# Substitutions in a minibinder against a pyridoxamine 5'-phosphate oxidase domain protein

The target was a bacterial pyridoxamine 5'-phosphate oxidase N-terminal domain-containing protein.

Target sequence: MTAKLKKEIFAYFKQTQPVYLATNDGNEPRVRPVTLIWFEEKFWIATGSSDAKVKQLFSNDNIEFCLPIKDDKNMGYIRGAGIAEIMEDLVTRTKIADNIEFIKHFWQDPSDPDFVLLHIDLQEIEYLPIGQMLATRMKI

Starting binder sequence: MSREEKEEKLKRIFKIFQAILNGELFPNFDVDPDDEESSDAASAAVRRLERLLEEFKELIEEVGSISEEDRRVIERMSSMLRRSSSKR

Computed backbone of the complex, before any changes:
Amino acid sequence: MTAKLKKEIFAYFKQTQPVYLATNDGNEPRVRPVTLIWFEEKFWIATGSSDAKVKQLFSNDNIEFCLPIKDDKNMGYIRGAGIAEIMEDLVTRTKIADNIEFIKHFWQDPSDPDFVLLHIDLQEIEYLPIGQMLATRMKI
Amino acid sequence: MSREEKEEKLKRIFKIFQAILNGELFPNFDVDPDDEESSDAASAAVRRLERLLEEFKELIEEVGSISEEDRRVIERMSSMLRRSSSKR
Repeated sequence: MTAKLKKEIFAYFKQTQPVYLATNDGNEPRVRPVTLIWFEEKFWIATGSSDAKVKQLFSNDNIEFCLPIKDDKNMGYIRGAGIAEIMEDLVTRTKIADNIEFIKHFWQDPSDPDFVLLHIDLQEIEYLPIGQMLATRMKI
Repeated sequence: MSREEKEEKLKRIFKIFQAILNGELFPNFDVDPDDEESSDAASAAVRRLERLLEEFKELIEEVGSISEEDRRVIERMSSMLRRSSSKR
């Protein structure tokens, strides 16, 4: 992936934004919207420990997210595939909770056992630029 | 807490509610209907949002009525949370 293309793709990621996250439930695909966090050049997701996606990730940590992108007339997307890692260390959990506003309103203490922080180890991107018909796939 | 600090906190909470109402934040939990722990976690999440809404209302009262936008946000969040709580 060229530096130009990477810069173009990564310009679409905001600190927080909705994406559709796919997980595995045995042989069944599951998908739901989540808030994707882009912070310190890494992707994170904050979720509750009893959420179905957490149990699914224990069994199979492979994920893919889809970020639809658009302008007034046309659409495209960015699909990110990789591994979801549960972050247990308090230093990382505290740093993310302190810098991502919505987290502290949902979990007041970064050591709350209901607070699950996922790091997304992104391994592959598929990019369909707005208004185009052919996507490019690249490994990271 | 000073008036200025209360107004700043109101702005932050307002942004959170607007993001939820606009579909930019998803506070909804991935509920498994066959898993009682999952349902309990979703109920806990609703209660957290209810507490945040009460804090927002309290701050508005302490500062005084601020805007029509605040009123609309309260109405929409209250309606959403009421529908979620009535399932119990």

All structures and binding outcomes described here were computed, and none was measured in an experiment.

Variant 1 introduced R12→K and E37→D into the starting binder. R12, in helix 1, had formed a salt bridge with target E101, while E37, in helix 2, had grazed target S50 and K55. The variant was predicted to bind more tightly, and both substitutions were kept. K12 lay against E101 without the bridge, but D37 gained one with K55, perhaps because the shorter acid was better placed.

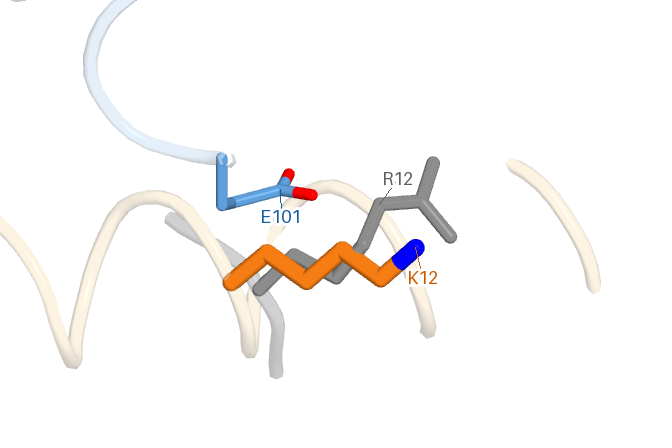
R12→K beside target E101, with the old side chain in gray, the new in orange and target residues in blue. These views use one predicted model apiece and draw its polar contacts as dashes; the text counts only contacts that most of the models share.

Variant 2 added K12→V and R48→V to variant 1. K12 had touched target E101, and R48, in helix 2, had rested on target F106 and W107 while pairing with D114. It was predicted to bind more weakly, and no reliable pose emerged. Valine probably lacked the reach and charge suited to these acidic partners.

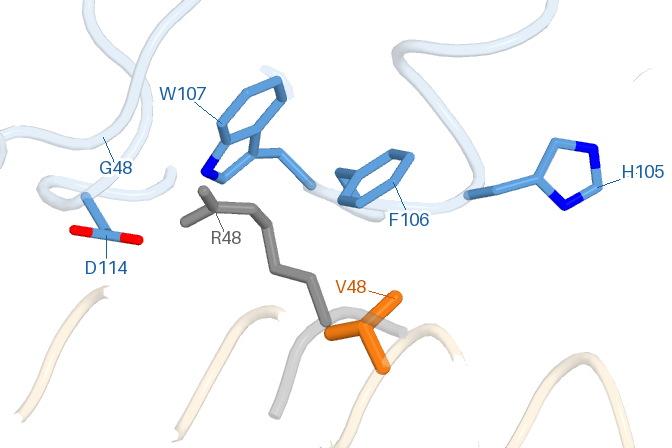
R48→V with target H105, F106, W107 and D114.

Variant 3 carried D40→N and L52→N in helix 2. D40 had brushed target S50, and L52 had leaned on target H105 and F106. This design was predicted to bind much more weakly, and its placement was uncertain. A polar amide may be a poor replacement for leucine against those rings, although the substitutions were not separated.

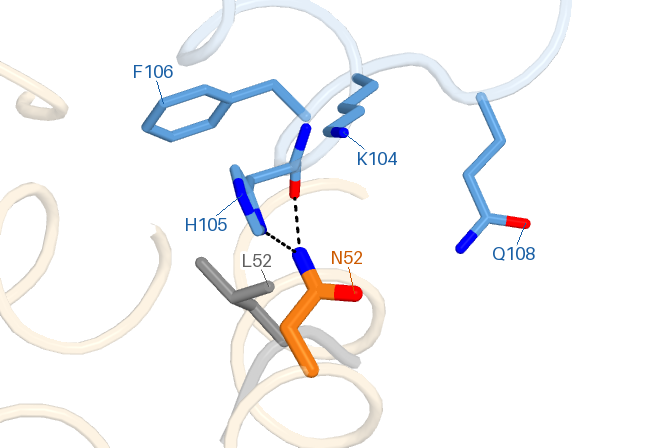
L52→N with target K104, H105, F106 and Q108.

Variant 4 combined F29→P, D40→K and E58→A. F29, in the loop between helices 1 and 2, had skimmed target D51, D40 had grazed target S50, and E58 in helix 2 had no lasting contact. Predicted to bind more tightly, it became the best design so far. K40 settled against S50, P29 and A58 added no contacts, and binder F26 and N28 lost touch with target V34 and T47, respectively. Removing acids near an acidic surface may have helped, but the contacts left the gain largely unexplained.

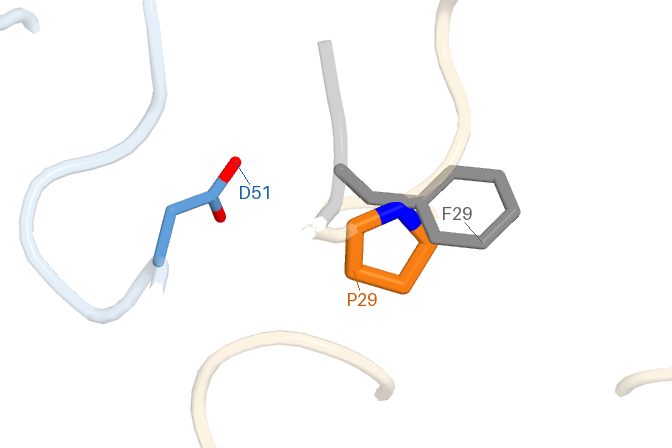
F29→P beside target D51.

Variant 5 made I16→V in helix 1 and L25→I in the loop. I16 had contacted target F102 and H105, and L25 target T35 and F102. It was predicted to bind about as tightly as variant 4 and was not adopted. Both new residues held only F102, but binder I20 now met target F106, possibly compensating.

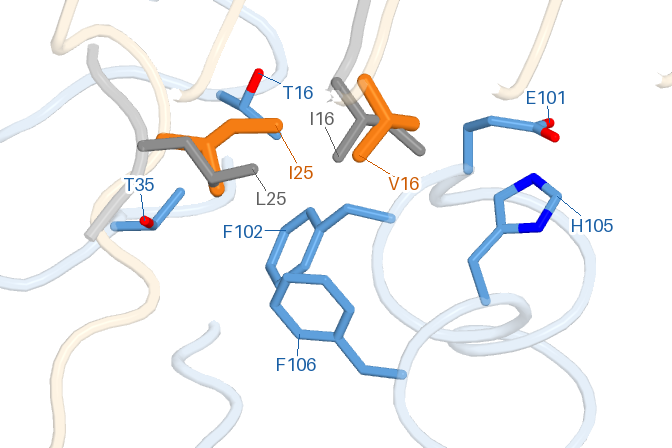
I16→V and L25→I with target T35, F102, H105 and F106.

Variant 6 comprised F26→Y, A44→T and R48→H. F26, in the loop, had covered target P18 and P33, A44 in helix 2 had grazed target D114, and R48 had engaged target F106, W107 and D114. The combination was predicted to bind much more weakly. Y26 kept both proline contacts and added V34 and a backbone hydrogen bond to T35, while T44 remained marginal. H48 retained F106 and bonded to its backbone but lost W107 and the D114 salt bridge, and binder D30 lost its bridge to target K53. These losses plausibly outweighed the additions.

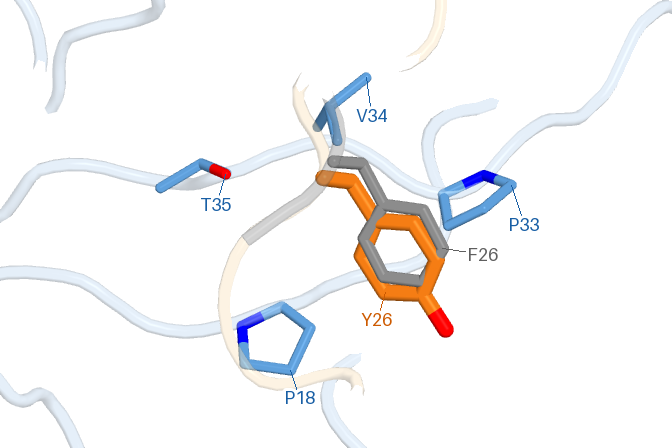
F26→Y with target P18, P33, V34 and T35.

Variant 7 paired I16→V with F26→N, altering the residues against target F102 and H105 and against target P18 and P33, respectively. The pair was predicted to bind more weakly. V16 kept its partners, whereas N26 formed backbone-directed hydrogen bonds with P33 and T35 but gave up P18. Since V16 had been tolerated in variant 5, losing the aromatic ring was the likelier cause.

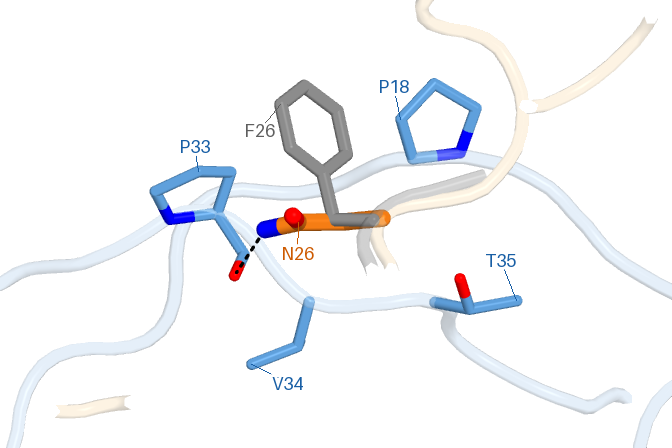
F26→N with target P18, P33, V34 and T35.

Variant 8 introduced D35→R in the loop and A44→G. D35 had lightly touched target A52 and K55, and A44 target D114. The result was predicted to bind much more weakly. R35 put a positive charge beside K55, G44 made no lasting contact, and binder D30 lost a backbone hydrogen bond to target D51. Repulsion and a helix loosened by glycine could both have contributed.

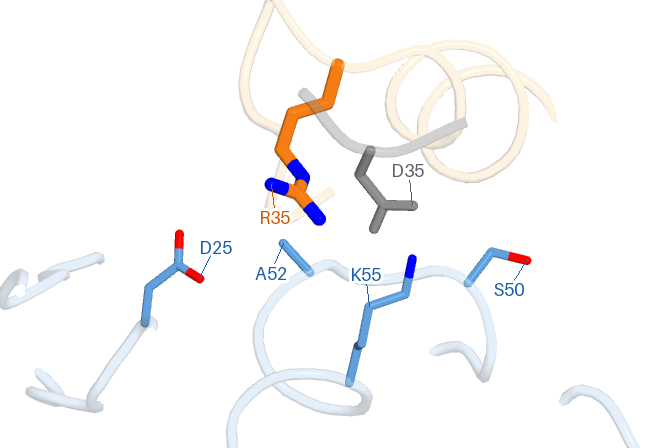
D35→R with target D25, S50, A52 and K55.

Variant 9 changed the loop with P27→V and D32→L. P27 had rested on target F106, and D32 had sat near the similarly charged target D25. It was predicted to bind more tightly and replaced variant 4 as the best design so far. V27 reached both F102 and F106, while L32 lay against target R30 and A52. Binder K9, F26 and L52 also gained target H105, V34 and F106, respectively. Broader nonpolar contact and relief of repulsion were the likely reasons.

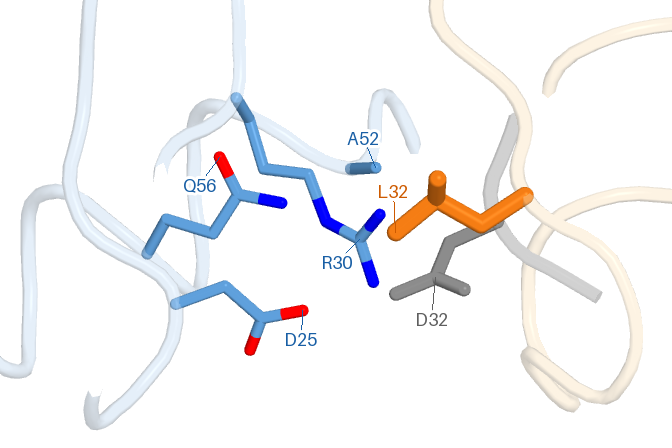
D32→L with target D25, R30, A52 and Q56.

Variant 10 applied I16→V and L32→D to variant 9, where I16 had touched target E101, F102 and H105, and L32 target R30 and A52. It was predicted to bind more weakly. V16 contacted F102 and F106, binder K9 and I13 left H105, and D32 again faced target D25. Renewed repulsion and a looser helix 1 contact were both plausible causes.

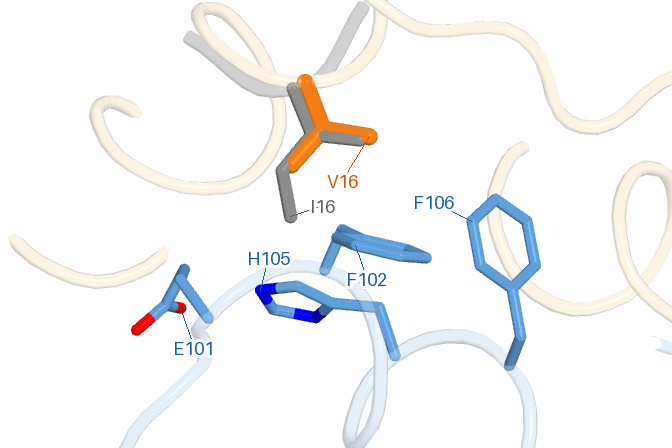
I16→V with target E101, F102, H105 and F106.

Variant 11 combined L25→I, F26→N and L52→A. L25 had met target T35 and F102, F26 target P18, P33, V34 and T35, and L52 target H105 and F106. The design was predicted to bind much more weakly and could not be placed reliably. Shrinking hydrophobic residues at separate patches probably removed too much anchoring.

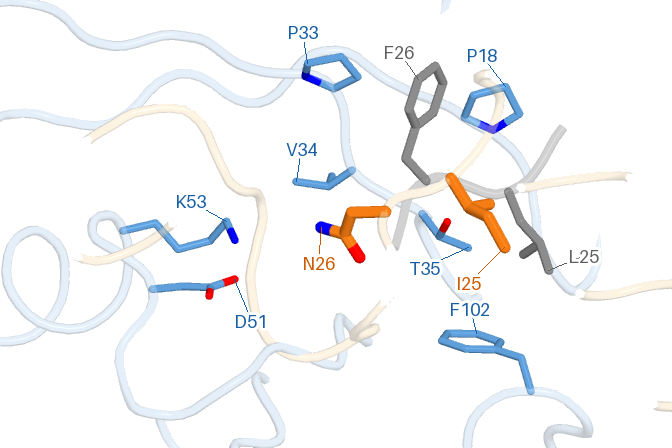
F26→N and L25→I, overlaid on the earlier design's pose, with target P18, P33, T35 and F102.

Variant 12 made E24→D and L25→I in the loop. E24 had skirted target Q17 and P18, and L25 had lain on target T35 and F102. Predicted binding was essentially unchanged, so variant 9 was retained. Both residues kept their partners, suggesting that these conservative changes were tolerated.

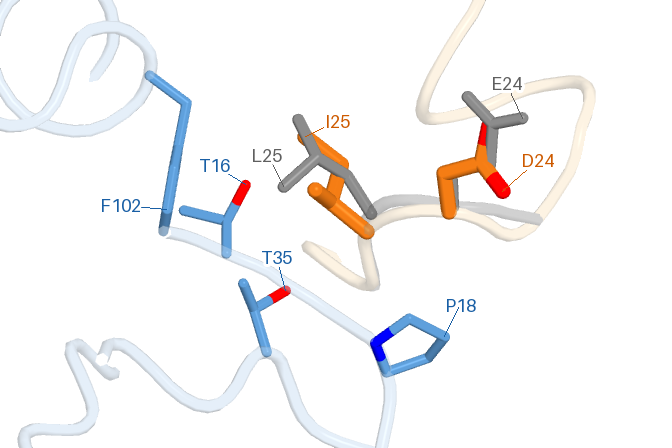
L25→I and E24→D with target T16, P18, T35 and F102.

Variant 13 carried L32→D and L52→A, replacing leucines against target R30 and A52 and against target H105 and F106, respectively. These changes gave a design predicted to bind more weakly. The new alanine still touched both rings, and binder E55 gained a hydrogen bond to H105, although binder K9 left it. D32 traded its packing for proximity to target D25, a likely cost alongside the smaller side chain at position 52.

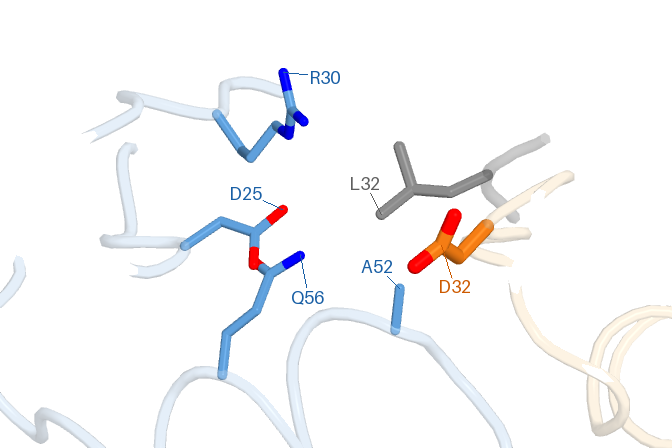
L32→D with target D25, R30, A52 and Q56.

Variant 14 comprised I13→V, I16→V and L32→Y. In helix 1, I13 had contacted target H105, and I16 target E101, F102 and H105, while L32 had met target R30 and A52. This variant was predicted to bind more weakly. Y32 kept leucine's partners and hydrogen-bonded to target R30 and Q56, but binder D30 lost its backbone bond to A52. V13 only grazed H105, and V16 held only F106. Tyrosine may have displaced the loop while the valines loosened helix 1.

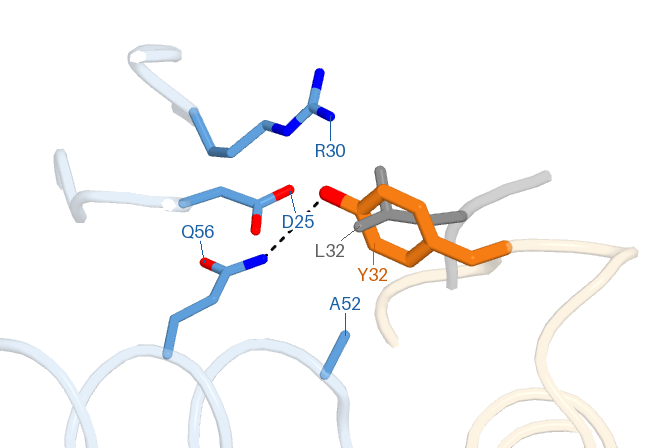
L32→Y with target D25, R30, A52 and Q56.

Variant 15 joined I13→V, at the contact with target H105, to L32→D, at the contact with target R30 and A52. It was predicted to bind more weakly. D32 formed a salt bridge with R30 but remained near target D25, and V13 nearly lost H105. The bridge apparently did not repay the lost packing and nearby like charge.

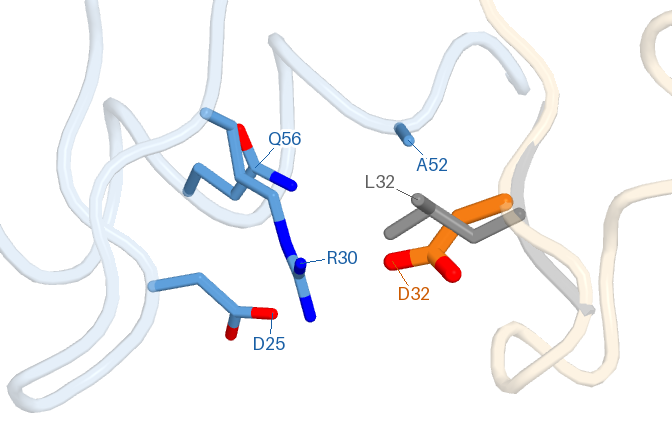
L32→D with target D25, R30, A52 and Q56.

Variant 16 introduced I20→V in helix 1, with A44→S and R51→L in helix 2. I20 and A44 had brushed target F106 and D114, respectively, and R51 had hydrogen-bonded to the F106 backbone. Together they yielded a design predicted to bind much more weakly. S44 bonded to D114, and binder R48 gained bonds to target F106 and D112, but V20 and L51 made no lasting contact. Binder K9 and I13 left target H105, and I16 left target E101, so disengagement of helix 1 may have dominated.

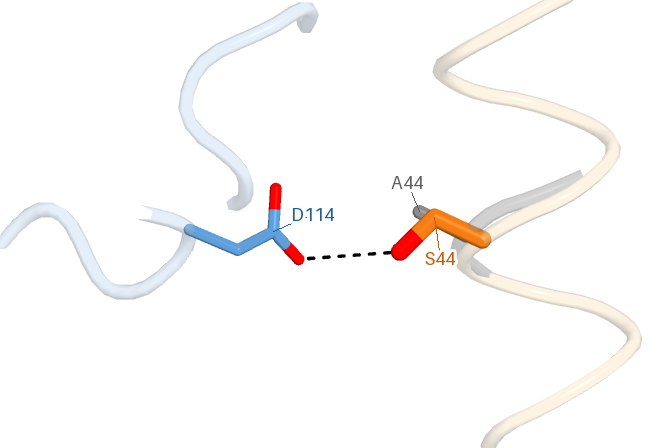
A44→S beside target D114.

Variant 17 combined I20→P, F26→L and L52→M. I20 had grazed target F106, F26 had covered target P18, P33 and V34, and L52 had touched target H105 and F106. It was predicted to bind much more weakly, without a dependable pose. Proline could have distorted helix 1, and leucine may have covered the target's prolines less well than phenylalanine.

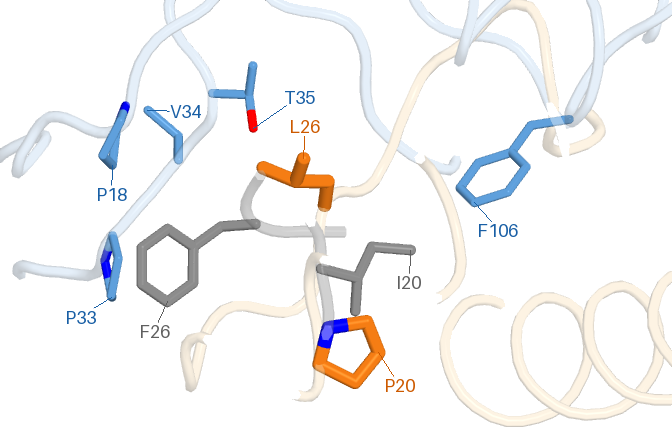
F26→L and I20→P, overlaid on the earlier design's pose, with target P18, P33, V34 and F106.

Variant 18 paired I13→V with E24→D. I13 had rested on target H105, and E24 had skirted target Q17 and P18. The variant was predicted to bind much more weakly. V13 only brushed H105, while D24 stayed peripheral. Tolerance of D24 in variant 12 pointed toward position 13, but the contacts did not explain so large a drop.

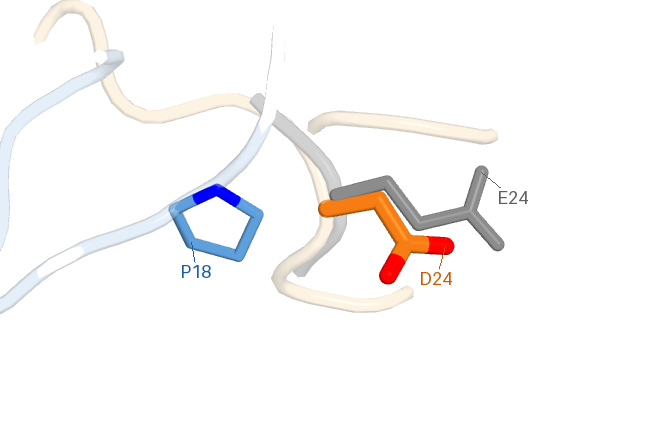
E24→D beside target P18.

Variant 9 was the best design overall, carrying R12→K, P27→V, F29→P, D32→L, E37→D, D40→K and E58→A. It had a confidently modelled interface and was predicted to bind much more tightly than the starting binder.

Final binder sequence: MSREEKEEKLKKIFKIFQAILNGELFVNPDVLPDDEDSSKAASAAVRRLERLLEEFKALIEEVGSISEEDRRVIERMSSMLRRSSSKR

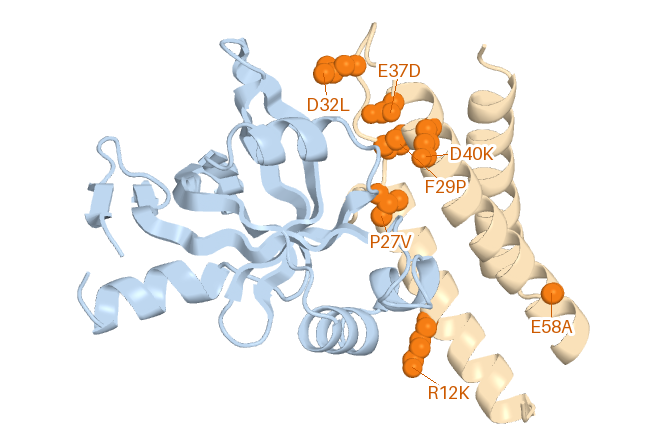
The final complex, with the target in pale blue, the binder in pale orange and side chains differing from the start as orange spheres.

Because substitutions were always made together, preferences at individual positions remained inferences. The predictions favored hydrophobic coverage of target F102, H105 and F106 by binder I13, I16, L25, V27, L49 and L52, with isoleucine tolerated at 25. They also favored phenylalanine at binder position 26 over target P18, P33 and V34, and leucine at 32 against target R30 and A52.

Around these contacts, the favored design placed binder D30 against target R32 and K53, binder D35 and D37 against target K55, binder R48 against target W107 and D114, and binder R51 at the target F106 backbone. The predictions argued against an acid near target D25, a positive charge near target K55, smaller residues at binder positions 13, 26, 48 and 52, and glycine or proline at the helical positions 44 and 20. New hydrogen bonds generally did not rescue variants that had lost packing.